Mutating a helical minibinder against the sigma factor YlaC

A leucine near the end of a target helix sat between the first and third helices of the starting binder, touching both. The target was RNA polymerase sigma factor YlaC from Planctomycetota, possibly just one domain of it, and the binder had 88 residues. All structures and binding outcomes here were predicted from models, not measured.

Target: MFIQFASEQVDRQSAPSPDPTQSLISSEERQHLQREIAALPPREQEVLVLRLQQGLSYKQIAEVMDLSVSHVGVLIHQAVTRLKQCVVDT

Starting binder: SSEKEVKQMIEDIILLGIKFIIEMKKILDTDDEDSEEEIRRLLRRKKRFLKRLGKSSSKPIKKVAKNMADFLEETFEYFVEKKEEKEN

A model of the two together, with the target as the first chain:
């Protein structure tokens, strides 16, 4: 849970002016998603980071995490399913 | 213009992608006959957006945008596969 969670909580007091890319998601939506992602079990967070931030294939993730390719798929599915359930509250 | 700004954009791309995956799952869960077609249309639009965003961005951001576009396609295929297993 590398970039996305640690950097968000620290220093938002005098934000720079918005640009089109910083307006991609509302501040409220960003906070909700970050909390829900941070609440995922560590292995679920790790597979998302490896797949999305580092671009690893399922096979490469399996090698890095010492898991089967099937298990990587299960973790990704569990992560998405948990995120869907949490978003219902918003 | 700094390393912090690049990290923030990468995080925003990831969060937008996760939001879209959640929406895609909601649409498939309604089990409407047109759900797959609707998601394919939305997915094409999102992939085009990510491609355009990547072309106007630095290399690390372009890479994450591409990774996200690929992941959205993979996740859609996974959801469709799981739906077919329930029907069989």
């Amino acid at each position: 849970m590398f970039i996305q969670f640690a950097s968000e909580q620290v220093d938002r007091q005098s934000a720079p002016s918005p640009d089109p890319t910083q307006s991609l998601i509302s501040s409220e939506e960003r906070q909700h998603l970050q909390r829900e992602i941070a609440a995922l079990p560590p292995r679920e967070q790790e597979v998302l980071v490896l797949r999305l931030q580092q671009g690893l294939s399922y096979k490469q993730i399996a090698e890095v995490m010492d898991l089967s390719v099937s298990h990587v798929g299960v973790l990704i599915h569990q992560a998405v399913t948990r995120l869907k359930q949490c978003v219902v509250d918003t | 213009s700094s390393e912090k700004e690049v990290k923030q954009m990468i995080e925003d791309i990831i969060l937008l992608g996760i939001k879209f995956i959640i929406e895609m799952k909601k649409i498939l869960d309604t089990d409407d006959e047109d759900s797959e077609e609707e998601i394919r249309r939305l997915l094409r639009r999102k992939k085009r957006f990510l491609k355009r965003l990547g072309k106007s961005s630095s290399k690390p951001i372009k890479k994450v945008a591409k990774n996200m576009a690929d992941f959205l396609e993979e996740t859609f295929e996974y959801f469709v596969e799981k739906k077919e297993e329930k029907e069989n």

That leucine was the target's L52. Mutations below are always in the binder, and each mutant was compared with the reference, the best design up to that point.

F71I/Y78F was predicted to be tolerated. In a shifted pose, the smaller I71 kept target R51 and L52 but no longer reached I76. F78, lacking tyrosine's hydroxyl, stayed on target H77 and added G73. The starting design remained the reference.

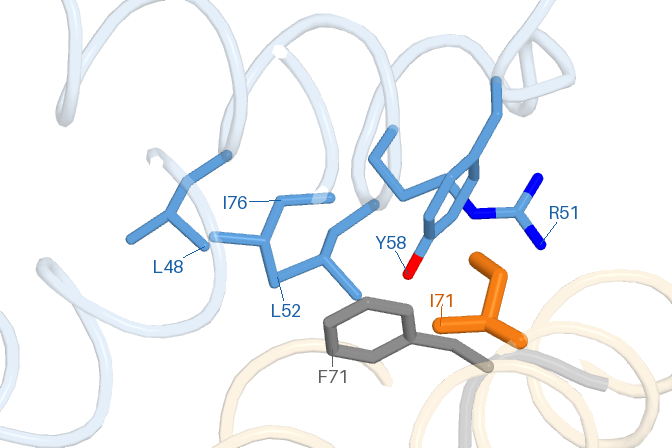
F71I near target R51, L52 and I76, with the old side chain gray, the new one orange and target residues blue. Only one of the repeated predictions is pictured each time, with dashes for its possible hydrogen bonds; the text counts only contacts that most of the models share.

K25R/N67D was predicted to bind worse and gave no reliable pose. Binder K25 had rested against target K84, while N67 had hydrogen-bonded to the backbone of target L52. Aspartate lacks asparagine's donor group, a possible cause, although K25R could also have contributed.

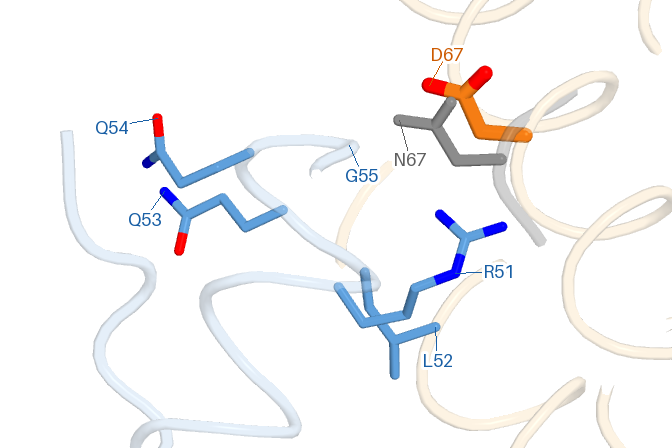
N67D beside target R51, L52, Q53, Q54 and G55.

E11H/M68W underperformed in silico. Binder E11 had hydrogen-bonded to target Q34, and M68 had lain against target L52. A rigid tryptophan may not have fitted where flexible methionine did, but the model could not place this mutant with confidence.

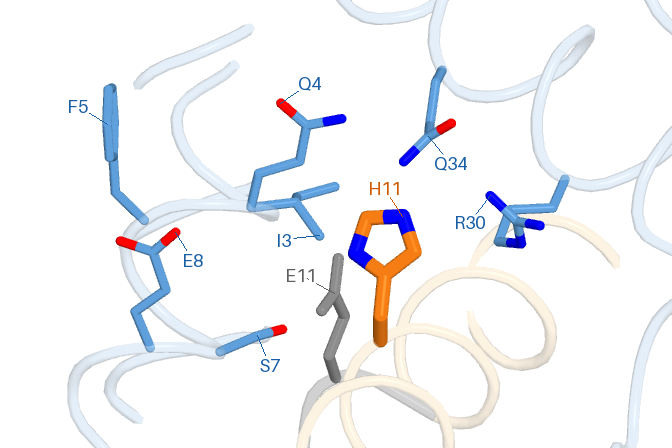
E11H near target R30 and Q34.

I18T/I22F was predicted to impair binding, and its placement was uncertain. The binder's isoleucines had covered target I37 (from position 18) and L83, K84 and V87 (from 22). Either a polar threonine or a bulky ring could have disturbed that largely greasy patch.

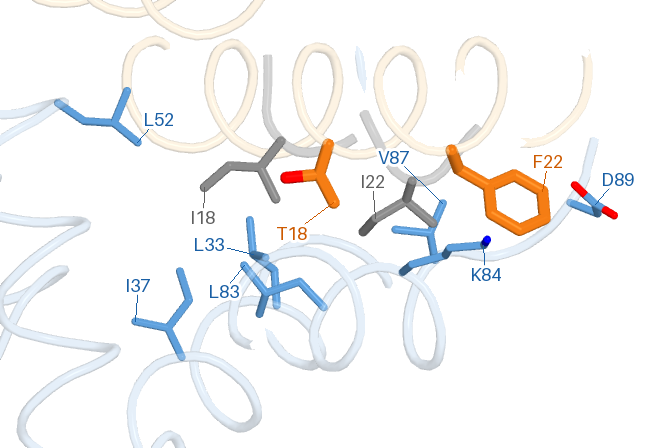
I18T and I22F among target L33, I37, L83, K84 and V87.

With K7E/E11D/L16H, the modelled interaction stayed about as strong. Binder position 7 had no steady contact either way, and the shorter D11 lost the hydrogen bond to target Q34. H16 stayed against target L24 and bonded to its backbone, perhaps compensating.

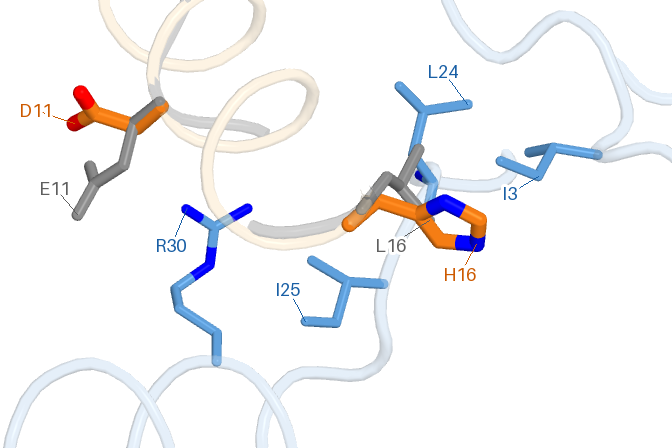
E11D and L16H near target L24 and R30, with the old binder laid onto the new pose.

The modelled interaction got weaker with D12W/F49M/E74L, and no dependable pose emerged. Binder D12 and E74 had formed salt bridges with target R30 and R51, and F49 had touched target L24. Removing both acids plausibly left the arginines without partners.

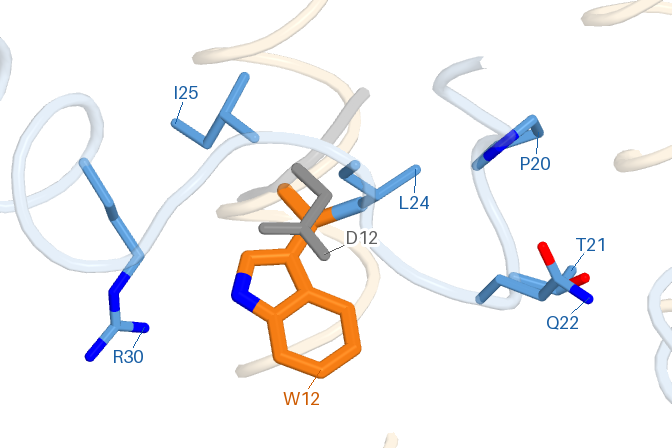
D12W near target L24, I25 and R30.

L15M/K19E/D29E was predicted to be damaging. Binder L15 had sat among target R30, L33 and Q34, while K19 and D29 had paired with target E29 and K84. No trustworthy pose was available, but K19E would put like charges together, making it the likeliest suspect.

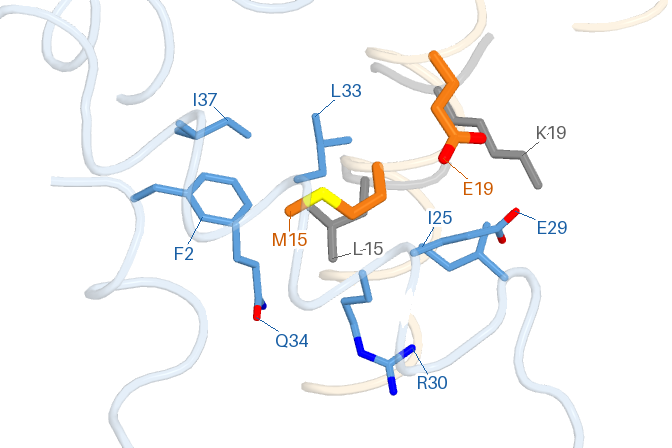
L15M and K19E near target E29, R30, L33 and Q34.

L16F/I18L was predicted to bind far better and became the reference. F16 offered a broader face to L24, in a target loop. L18 kept target I37 and also reached L83, perhaps because leucine branches farther from the backbone than isoleucine. The pose shifted and binder L15 left target Q34, so neither mutation could be credited alone.

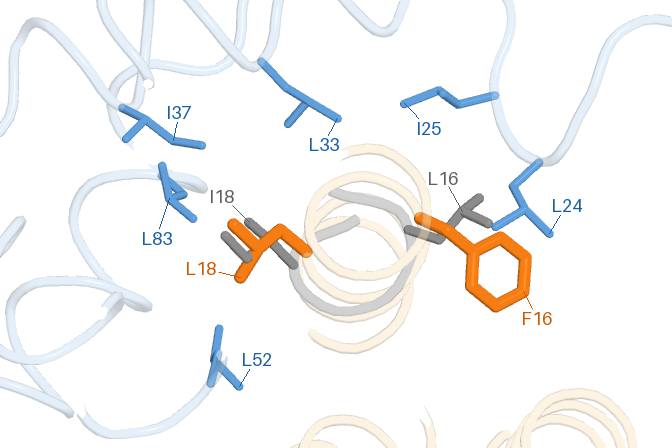
L16F and I18L with target L24, I37 and L83.

L15M/K25I/F49Y made little difference in silico and was not kept. M15 added target Q34 and I37 to R30 and L33. Position 25 went from grazing target T81 to resting on K84, and Y49 stayed on target L24. Meanwhile binder L18 traded target I37 and L83 for L52, so gains and losses may have cancelled.

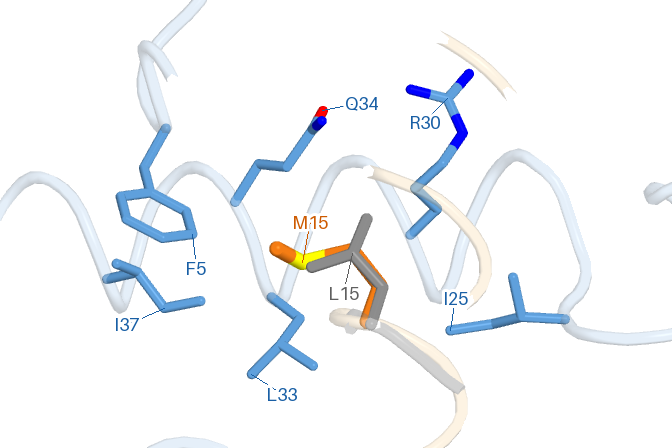
L15M among target R30, L33, Q34 and I37.

I14L/I22L/K82V underperformed by a wide margin in silico. L14 held target L52 but lost Q53, L22 moved from target L83 to L33, C86 and V88, and V82 gave up a faint contact with target T81. Binder L18 also left L83. Shape seemed to matter here, since both leucine swaps preserved size and hydrophobicity.

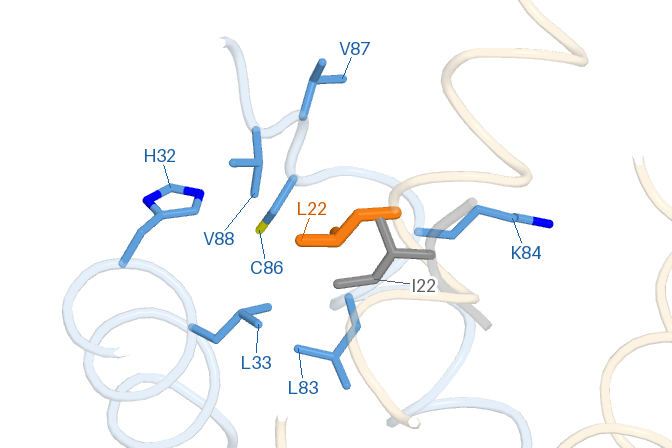
I22L near target L33, L83, C86 and V88.

L18M/N67R/Y78F was predicted to bind much worse. M18 abandoned target I37 and L83 for L48 and L52. R67 touched target G55 but lost asparagine's bond to the L52 backbone, and F78 slid from target H77 to G73 and V74. Since Y78F had been tolerated earlier, the other mutations looked more responsible.

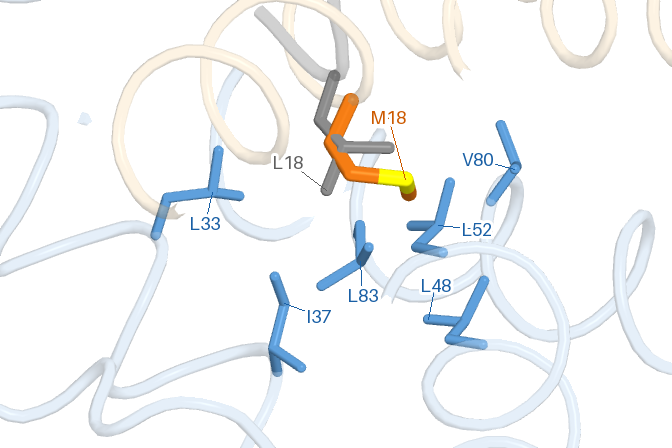
L18M among target I37, L48, L52 and L83.

K7Q/D29N/V64N was predicted to be neutral, leaving the reference unchanged. Q7 only brushed target I3 and Q53, and binder position 29 had no steady partner before or after. N64 bonded to the backbone of target L52, which valine had merely skimmed, while binder N67 switched to target R51. The L52 bond had effectively changed hands.

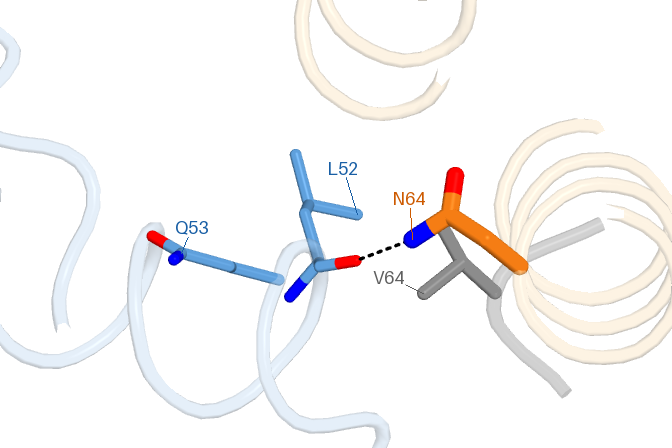
V64N beside target L52 and Q53.

F16M/I21V was predicted to impair binding. M16 still touched target L24 and V21 still touched target V80, though both side chains were smaller. Thinner coverage may explain the result, along with binder N67 losing its packing against target L52 and binder T75 leaving V80.

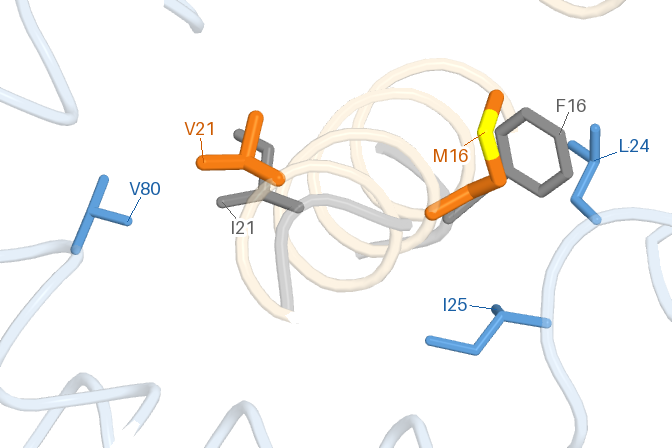
F16M and I21V with target L24, I25 and V80.

With M9G/E74G, the modelled interaction got far weaker and the pose could not be trusted. Binder M9 had only grazed target L24, whereas E74 had formed a salt bridge with target R51 and a hydrogen bond with Y58. Glycine removed those options and may also have destabilized both helices.

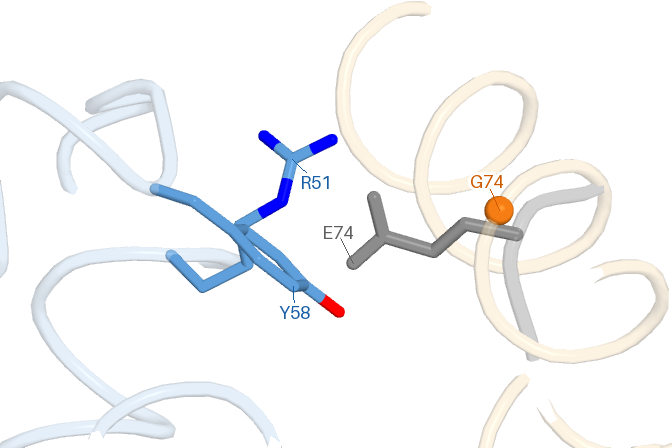
E74G facing target R51 and Y58.

I14L/F71K/E74D was predicted to be severely damaging, with no credible pose. Binder I14 had touched target L52 and Q53, and F71 had nestled among target L48, R51, L52, I76 and V80. Isoleucine had been tolerated at 71, but lysine would bring positive charge into a mostly nonpolar pocket beside R51. The shorter D74 may also have fallen short of that arginine.

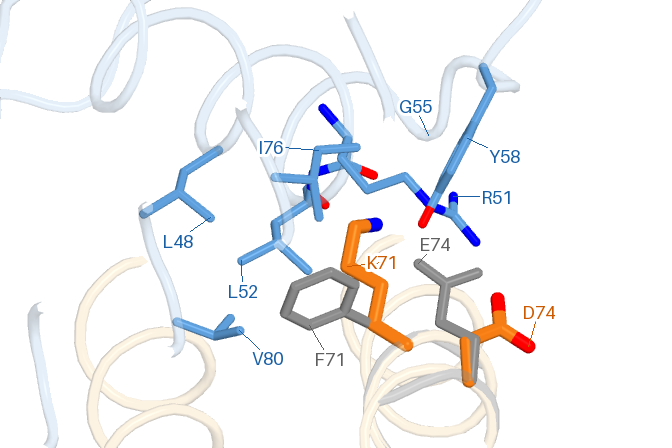
F71K and E74D near target R51, L52, Y58 and I76, with the mutant laid onto the reference pose.

I10Q/K63D/T75M outperformed the reference in silico and replaced it. Position 10 went from packing against target I3 to brushing Q53, and D63 lost lysine's bond to the backbone of target Q54. Where T75 had touched only target V80, the longer M75 covered I76, H77 and V80. That wider nonpolar contact probably outweighed the losses, which included binder E74's bond to target Y58, though T75M was never tested alone.

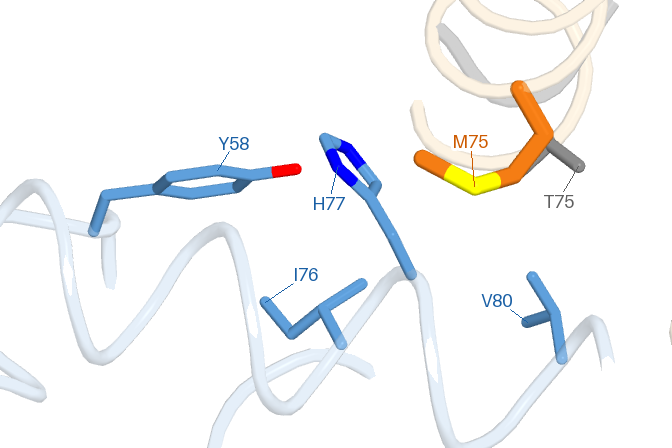
T75M against target I76, H77 and V80.

The best design overall was therefore I10Q/L16F/I18L/K63D/T75M, which had a confidently modelled interface and was predicted to bind far better than the start.

Final binder: SSEKEVKQMQEDIILFGLKFIIEMKKILDTDDEDSEEEIRRLLRRKKRFLKRLGKSSSKPIKDVAKNMADFLEEMFEYFVEKKEEKEN

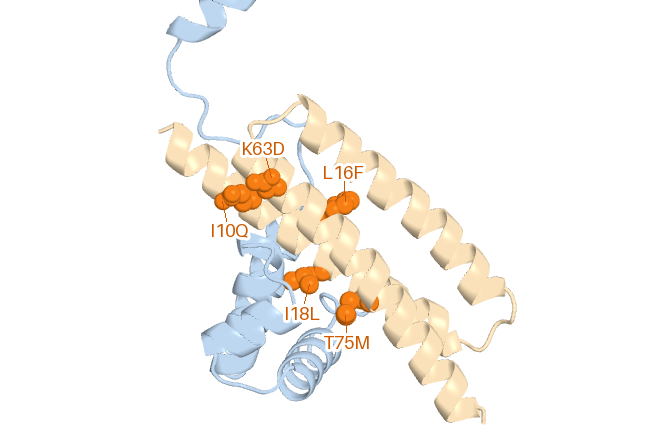
The final complex, with the target pale blue, the binder pale orange and side chains that differ from the start as orange spheres.

The predictions favored broad, well-fitted nonpolar coverage of this target. On the binder's first helix, that meant isoleucine at 14 against target L52, phenylalanine at 16 against L24, leucine at 18 spanning I37 and L83, and isoleucine at 22 beside L83. Position 15 took leucine or methionine. On the third helix, it meant methionine at 68 and a large hydrophobe at 71 around target L52, methionine at 75 across I76, H77 and V80, and an aromatic at 78.

Around that core, the models favored acids at binder 12 and 74 for target R30 and R51, lysine at 19 for target E29, and an asparagine donating to the target's L52 backbone. Bonds to target Q34, Q54 and Y58 looked dispensable. Because mutations always came in groups, the things to avoid were inferred too: charge at 67 or 71, a polar residue at 18, bulky rings at 22 or 68, glycine within the helices, and breaking the salt bridges to R30, R51 and E29.